# Side-chain mutations in a minibinder against a Novosphingobium NTF2 family protein

The binder covers a largely nonpolar surface on a nuclear transport factor 2 family protein from an unclassified Novosphingobium. This surface comprises a proline-containing loop, one face of a helix and neighboring strands.

Target sequence: MIGAKRDSVCGRRYSGGNTKGERLMPVTTEDYVAIADHLARYCWHVDEGNEEGWIALWAEDAVFAGVTPEPVQGREALRQIVRMGQASGPGKTRHVAANLMCDYQGGRDRVHASYYNYVTNWADGAKMTVMAMSKAQLVRSGEGWLIQRQDSAMLVA

Starting binder, 64 residues: GKELSKNDVWLEAFGELMGPGNFSGPAFRAARRAYEEFKNDEEMTADEFKDLFEREVEKALAAQ

A model of the two together, with the target as the first chain:
């Protein structure tokens, strides 16, 4: 009595990056772990005020959008994100990257990563200060990855 | 030397003048609105902008 309903359409529309009937491909386990580690380093570096470590995670011409009035472009400008975090939460800011999903974008050298980025501040009690849905485009660089662009949508701005 | 874009000046102002935990709400919206004045005023200096930023943020906080 088991009626199996098959999707009659190859490639149900699921993709956010390619809508012409192609699915995004989840990354390999190895690439997922490398990107997860990359984003963990993002959080540690920005929290520690390690400007050099943090900007090195980004492509030289990278863009970070959604927090500032206009996108931040280039590694030198990206230092200001670290400085902003240190100044506005002196000594006690903690970023957490969670709920990571990674899909290849047309080949194995470009990845679309979606994740939650939430931030707490402990300078005056315990406060959650940001919940952001972040979408990052990463490019393979040698044996690692660089963030080419991140768009962060703050849940409450 | 080092020349900052208006967006970078806003980042500096935010770091210098916003207190902890003000990444949302009226103060944050005031900070973003102050940028629009800065962006559209070719004569406003970075120092003048930081004064504007601080006043608008304080006004927004006082109105709560």
């Amino acid at each position: 009595m088991i009626g199996a309903k098959r999707d009659s359409v190859c490639g149900r529309r699921y993709s956010g990056g390619n809508t012409k009937g192609e699915r995004l491909m989840p990354v390999t386990t190895e690439d997922y772990v490398a990107i997860a580690d990359h984003l963990a380093r993002y959080c540690w570096h920005v929290d520690e005020g390690n400007e050099e470590g943090w900007i090195a995670l980004w492509a030289e011409d990278a863009v970070f959008a959604g927090v500032t009035p206009e996108p931040v472009q280039g590694r030198e400008a990206l230092r200001q994100i670290v400085r902003m975090g240190q100044a506005s939460g002196p000594g006690k800011t903690r970023h957490v990257a969670a709920n990571l999903m990674c899909d290849y974008q047309g080949g194995r050298d470009r990845v679309h990563a979606s994740y939650y980025n939430y931030v707490t501040n402990w300078a005056d009690g315990a406060k959650m200060t940001v919940m952001a849905m972040s979408k990052a485009q990463l490019v393979r660089s040698g044996e690692g990855w660089l963030i080419q662009r991140q768009d962060s949508a703050m849940l409450v701005a | 030397g080092k020349e900052l874009s208006k967006n970078d000046v806003w980042l500096e102002a935010f770091g210098e003048l916003m207190g902890p935990g003000n990444f949302s709400g009226p103060a944050f919206r005031a900070a973003r609105r102050a940028y629009e004045e800065f962006k559209n005023d070719e004569e406003m200096t970075a120092d003048e902008f930081k004064d504007l930023f601080e006043r608008e943020v304080e006004k927004a906080l006082a109105a709560q």

Initially, N7, W10, L11 and F14 of the binder's first helix span the target's T68–E70 loop and its helical residues Q80 and M84. P20 and F23, in the following binder loop, meet target S88, and F23 also reaches M84 and V130. From the second helix, F28 lies against target M154 and A157, while R32, Y35 and K39 engage target V67–E70.

All structures and binding effects described here come from computational prediction, not from experiment. Each mutant is compared with the parent sequence, meaning the best design up to that point, and mutations always refer to the binder.

## E12V+F23R

E12V+F23R ranks worse than the parent sequence. E12, in the first helix, has no persistent target contact, whereas F23 rests against target M84, S88 and V130. The mutant cannot be placed reliably. A charge in this mostly nonpolar patch is a plausible cause, though the mutations are not separated.

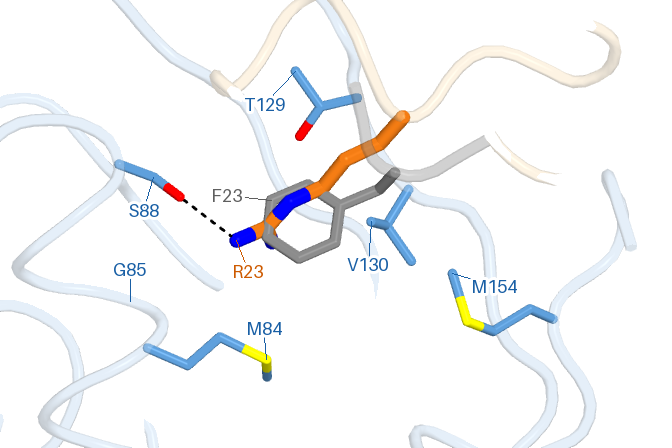
F23R near target M84, S88 and V130, with the old side chain gray, the new one orange and target residues blue. Only one of the repeated predictions is pictured each time, with dashes for its possible hydrogen bonds; the discussion ignores those that don't recur across predictions.

## Y35F

The calculation disfavors Y35F. Y35 lies against target P69 and E70 and hydrogen-bonds to E70. Phenylalanine keeps the ring but lacks the hydroxyl, and no dependable binding geometry emerges, suggesting that this bond helps position the second helix.

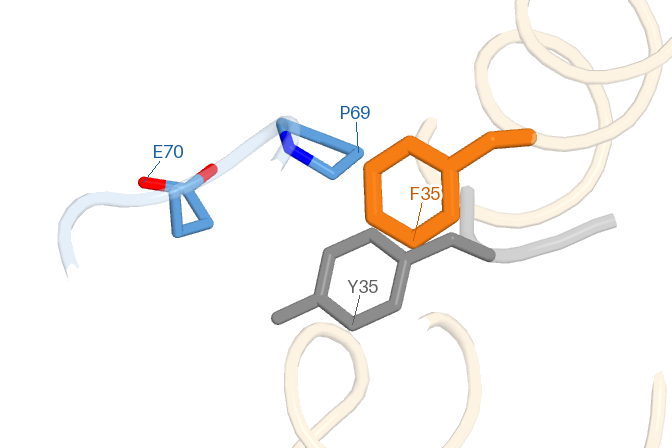
Y35F beside target P69 and E70.

## F28M

F28M ranks about level with the parent sequence and is not retained. Methionine keeps the contact with target M154 but loses that with A157. A flexible nonpolar chain apparently substitutes adequately for the ring.

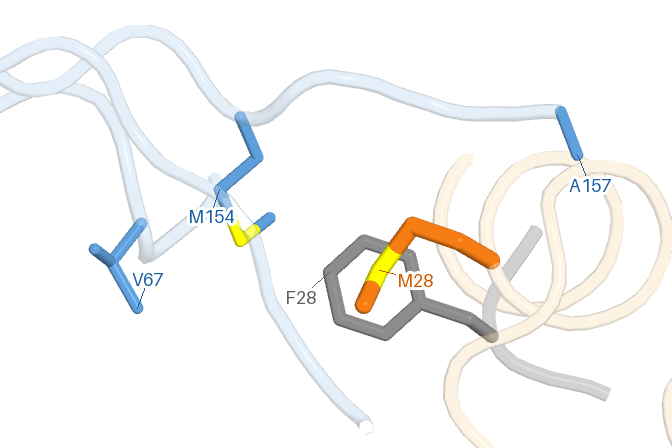
F28M with target V67, M154 and A157.

## R32F

R32F is a better predicted binder and becomes the parent sequence. The arginine's hydrogen bond to the backbone of target V67 gives way to ring packing against T68 and P69, and proline is a good partner for an aromatic face. Elsewhere, binder F23 gains target T129, F28 gains V156, and R29 hydrogen-bonds to the V156 backbone, so improved seating may also contribute.

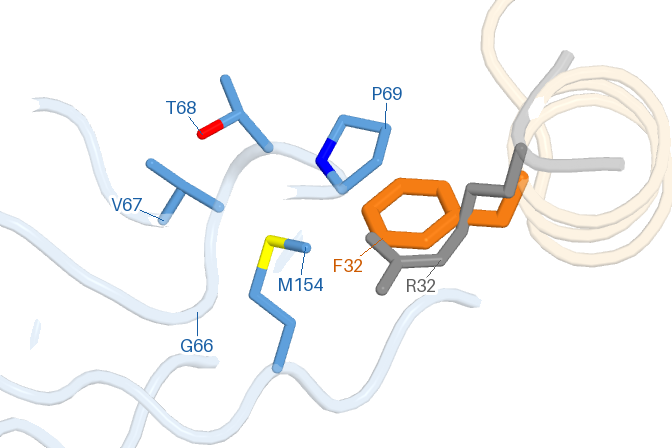
R32F alongside target V67, T68 and P69.

## F32W

With F32W, the design ranks worse. Tryptophan preserves the contacts with target T68 and P69 and adds M154. The contacts do not explain the decline, although the larger ring may fit less comfortably.

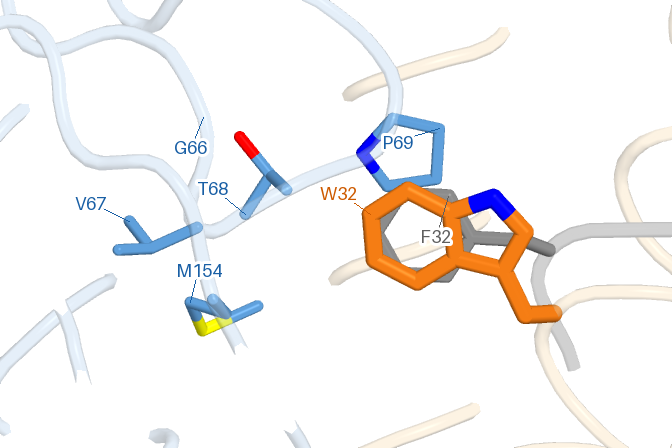
F32W with target T68, P69 and M154.

## G25L

G25L is a far poorer predicted binder. G25, in the second helix, only grazes target V156 and A157, yet with leucine the complex has no reliable arrangement. Glycine probably permits a close approach that a bulky side chain obstructs.

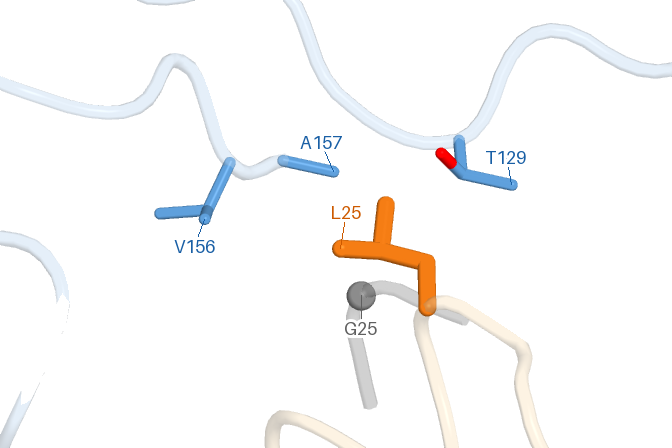
G25L near target T129, V156 and A157.

## G25F+F28M

The calculation strongly disfavors G25F+F28M. In the parent sequence, G25 skims target V156 and A157 and F28 contacts M154 and V156; the mutant's placement is uncertain. Since F28M was neutral in the starting design and G25L was damaging alone, bulk at position 25 is the likelier cause.

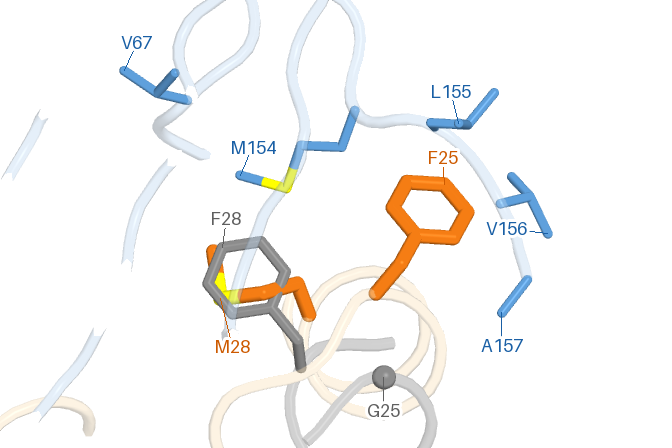
G25F+F28M with target M154, V156 and A157.

## W10Y+E12R

W10Y+E12R ranks worse. W10, in the first helix, bridges target T68, P69 and M84, while the smaller tyrosine retains only P69. Arginine at the previously unengaged position 12 merely brushes Q80. Lost nonpolar coverage could explain the result, but neither mutation is tested alone.

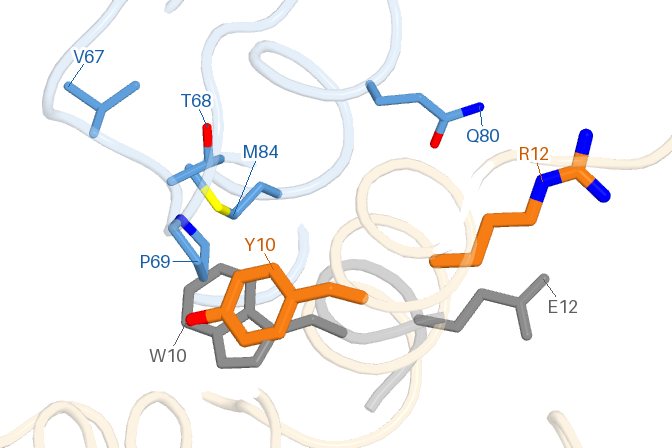
W10Y+E12R with target T68, P69, Q80 and M84.

## F28R

F28R yields a poorer predicted binder. The phenylalanine sits against target M154 and V156, which offer no partner for a charge, and the arginine mutant finds no convincing orientation. Together with F28M, this suggests that nonpolar character matters more here than aromaticity.

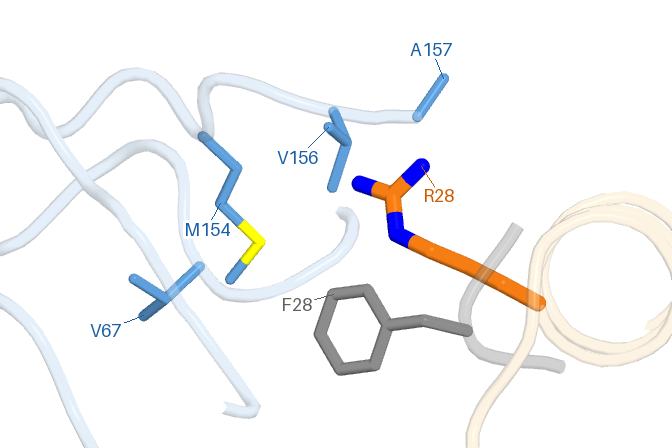
F28R near target M154, V156 and A157.

## F23E+G25A

F23E+G25A is disfavored by the calculation. Position 23 trades packing against target T129 and V130 for marginal contact with D124 and K127, and A25 just reaches A157. The binder shifts: its K6 meets target P69 and E70 and its N7 meets T68, while the L11–T68, F28–M154 and R29–V156 binder–target interactions disappear. Either the new charge or the added methyl group could drive this movement.

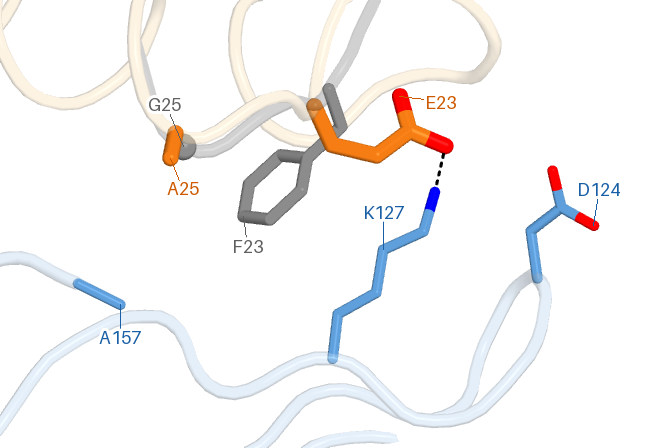
F23E+G25A with target D124, K127 and A157, the old binder superimposed on the new pose.

## F14Y

F14Y ranks better and is carried forward. The ring, in the first helix, keeps its contact with target M84 and now also reaches A87. The added hydroxyl plausibly suits this edge of the nonpolar patch, close to the polar S88.

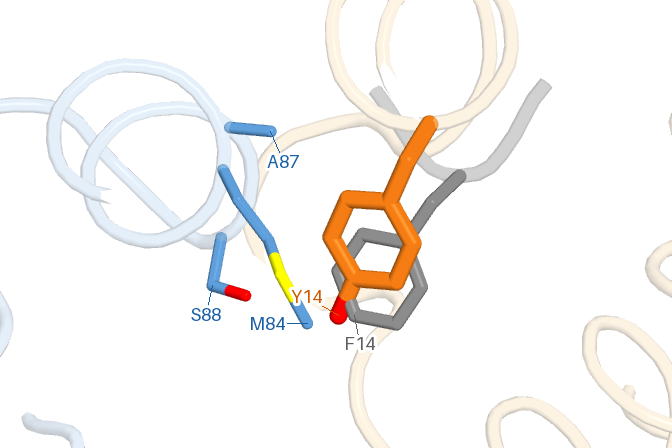
F14Y beside target M84, A87 and S88.

## R29L

The calculation disfavors R29L. In the current parent sequence, R29 of the second helix touches target V156 and A157 only lightly. Leucine sits more firmly against V156, and binder F32 gains target V67, so added packing does not account for the outcome. Leucine cannot, however, form the backbone hydrogen bond seen earlier with arginine.

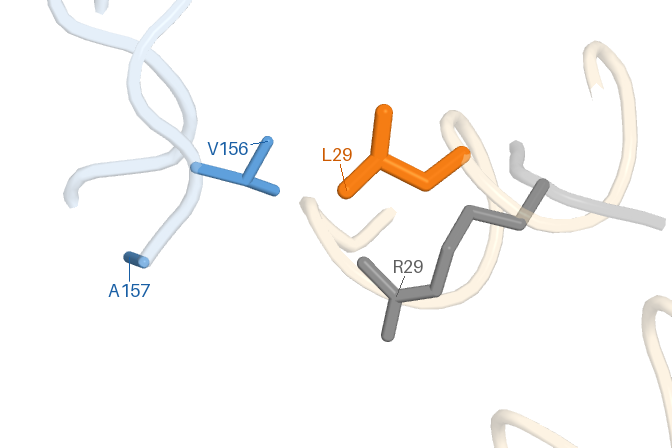
R29L next to target V156 and A157.

## R29Q

R29Q is also a poorer predicted binder. Glutamine likewise settles against target V156, and F32 again gains V67, but binder L11 loses target M84 and F28 loses V156. Since both polar and nonpolar replacements fall short, arginine's reach or charge may matter, perhaps because A157 is the target's C-terminal residue.

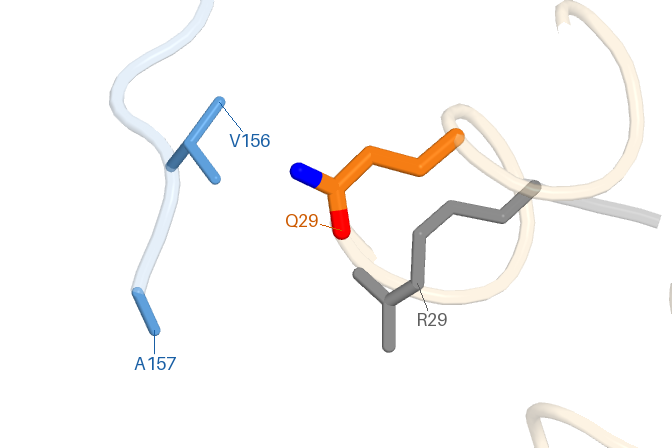
R29Q next to target V156 and A157.

## M18Y

M18Y ranks worse. M18, in the binder loop, makes glancing contact with target A87 and S88, and tyrosine grazes only S88. The ring gains no packing, but so small a difference in contacts leaves the decline largely unexplained.

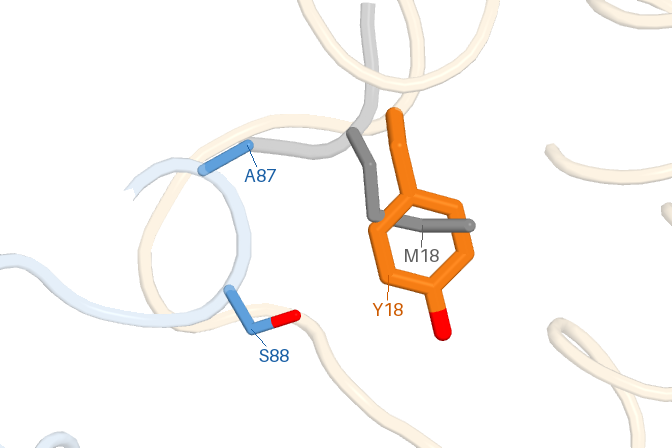
M18Y near target A87 and S88.

## E12L+F23M

E12L+F23M is a much poorer predicted binder. Leucine loses the faint contact of E12 with target Q80. F23 spans target S88, T129 and V130, whereas methionine keeps only S88. This points to a need for the broad ring, although a contribution from E12L cannot be excluded.

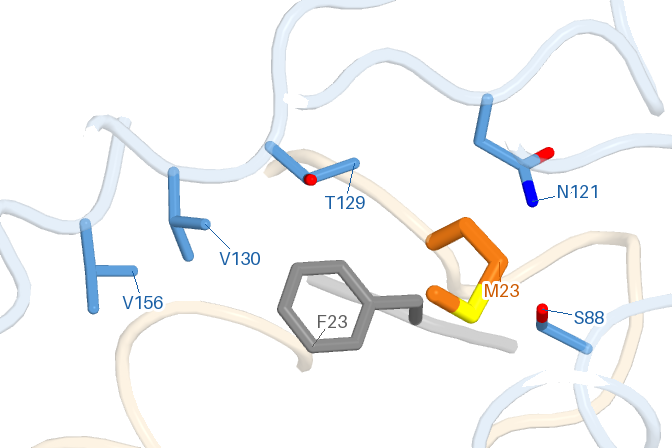
F23M with target S88, T129 and V130.

## W10K+G25Y

W10K+G25Y ranks far worse, and the model cannot dock it with confidence. Lysine replaces the ring that covers target T68, P69 and M84, while tyrosine adds bulk beside V156 and A157. Both changes are plausibly harmful, and their shares are unresolved.

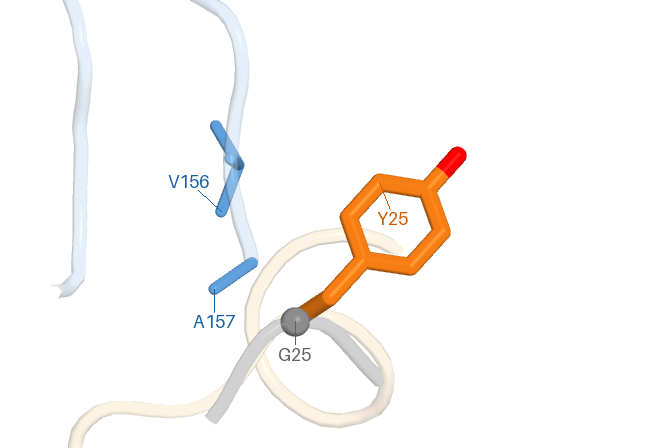
G25Y near target V156 and A157, the mutant superimposed on the earlier design's pose.

## L11I+S24T

The calculation favors L11I+S24T, which becomes the parent sequence. Isoleucine preserves leucine's contacts with target T68, Q80 and M84. In the binder loop, threonine lightly touches V156 and A157, where serine had no lasting contact, and binder D8 gains a hydrogen bond to target Q80. The fit may be subtly improved, but neither mutation can be credited individually.

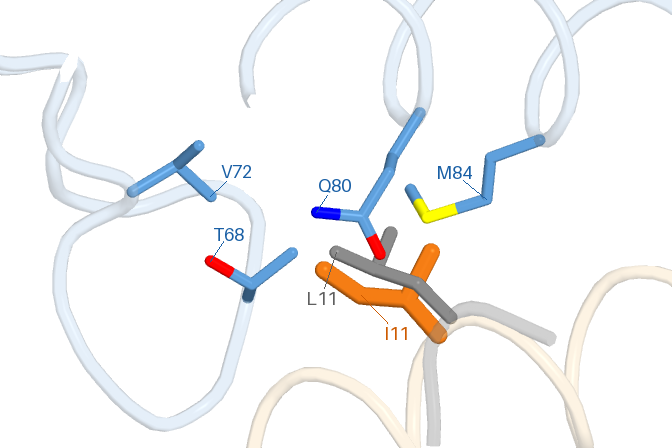
L11I among target T68, V72, Q80 and M84.

## G15I

G15I is a better predicted binder and is retained. G15 only skims target A87, whereas isoleucine lies against R83 and M84. Filling this space, and perhaps steadying the first helix by replacing glycine, apparently outweighs the loss of the hydrogen bond between binder D8 and target Q80.

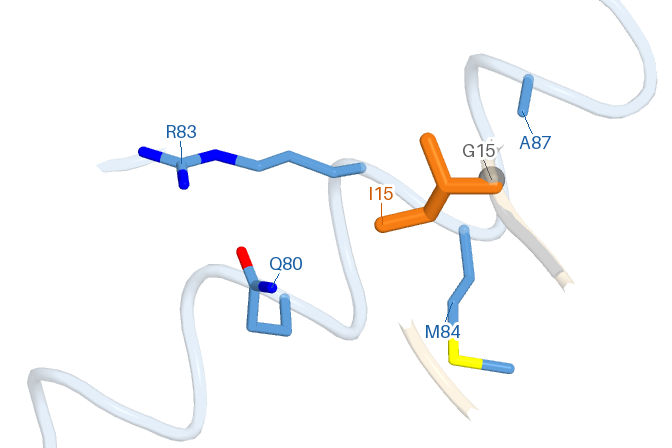
G15I with target Q80, R83, M84 and A87.

## The resulting design and the target's preferences

The best design carries L11I+F14Y+G15I+S24T+R32F. It ranks far better than the starting binder, and its interface is predicted with confidence.

Final sequence: GKELSKNDVWIEAYIELMGPGNFTGPAFRAAFRAYEEFKNDEEMTADEFKDLFEREVEKALAAQ

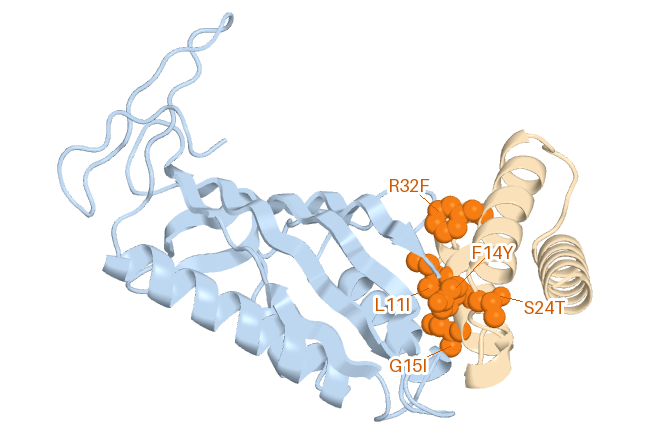
The final complex, with the target pale blue, the binder pale orange and side chains that differ from the start shown as orange spheres.

The predictions favor nonpolar coverage of target T68, P69 and M84. Binder W10, I11, Y14 and I15 surround M84, with Y14 also hydrogen-bonding to S88 in the final model, while F32 covers T68 and P69. On the target strands, the preferred side chains are a hydrophobic one at binder position 28, against M154 and V156, and probably phenylalanine at 23, against T129, V130 and V156.

Polar contacts frame this core. Target E70 receives a side-chain hydrogen bond from binder Y35, a backbone hydrogen bond from N7 and a salt bridge from K39, although only Y35 is tested by mutation. At the other end, R29 hydrogen-bonds to the backbone of target V156.

The calculations argue against bulk at binder position 25, arginine at 28, tryptophan at 32, tyrosine at 18, and the loss of R29 or the Y35 hydroxyl. Less directly, since the evidence comes from paired mutations, they also discourage replacing W10 or F23. The two mutated glycines show the importance of location: the predictions favor filling the space at position 15 and leaving position 25 small.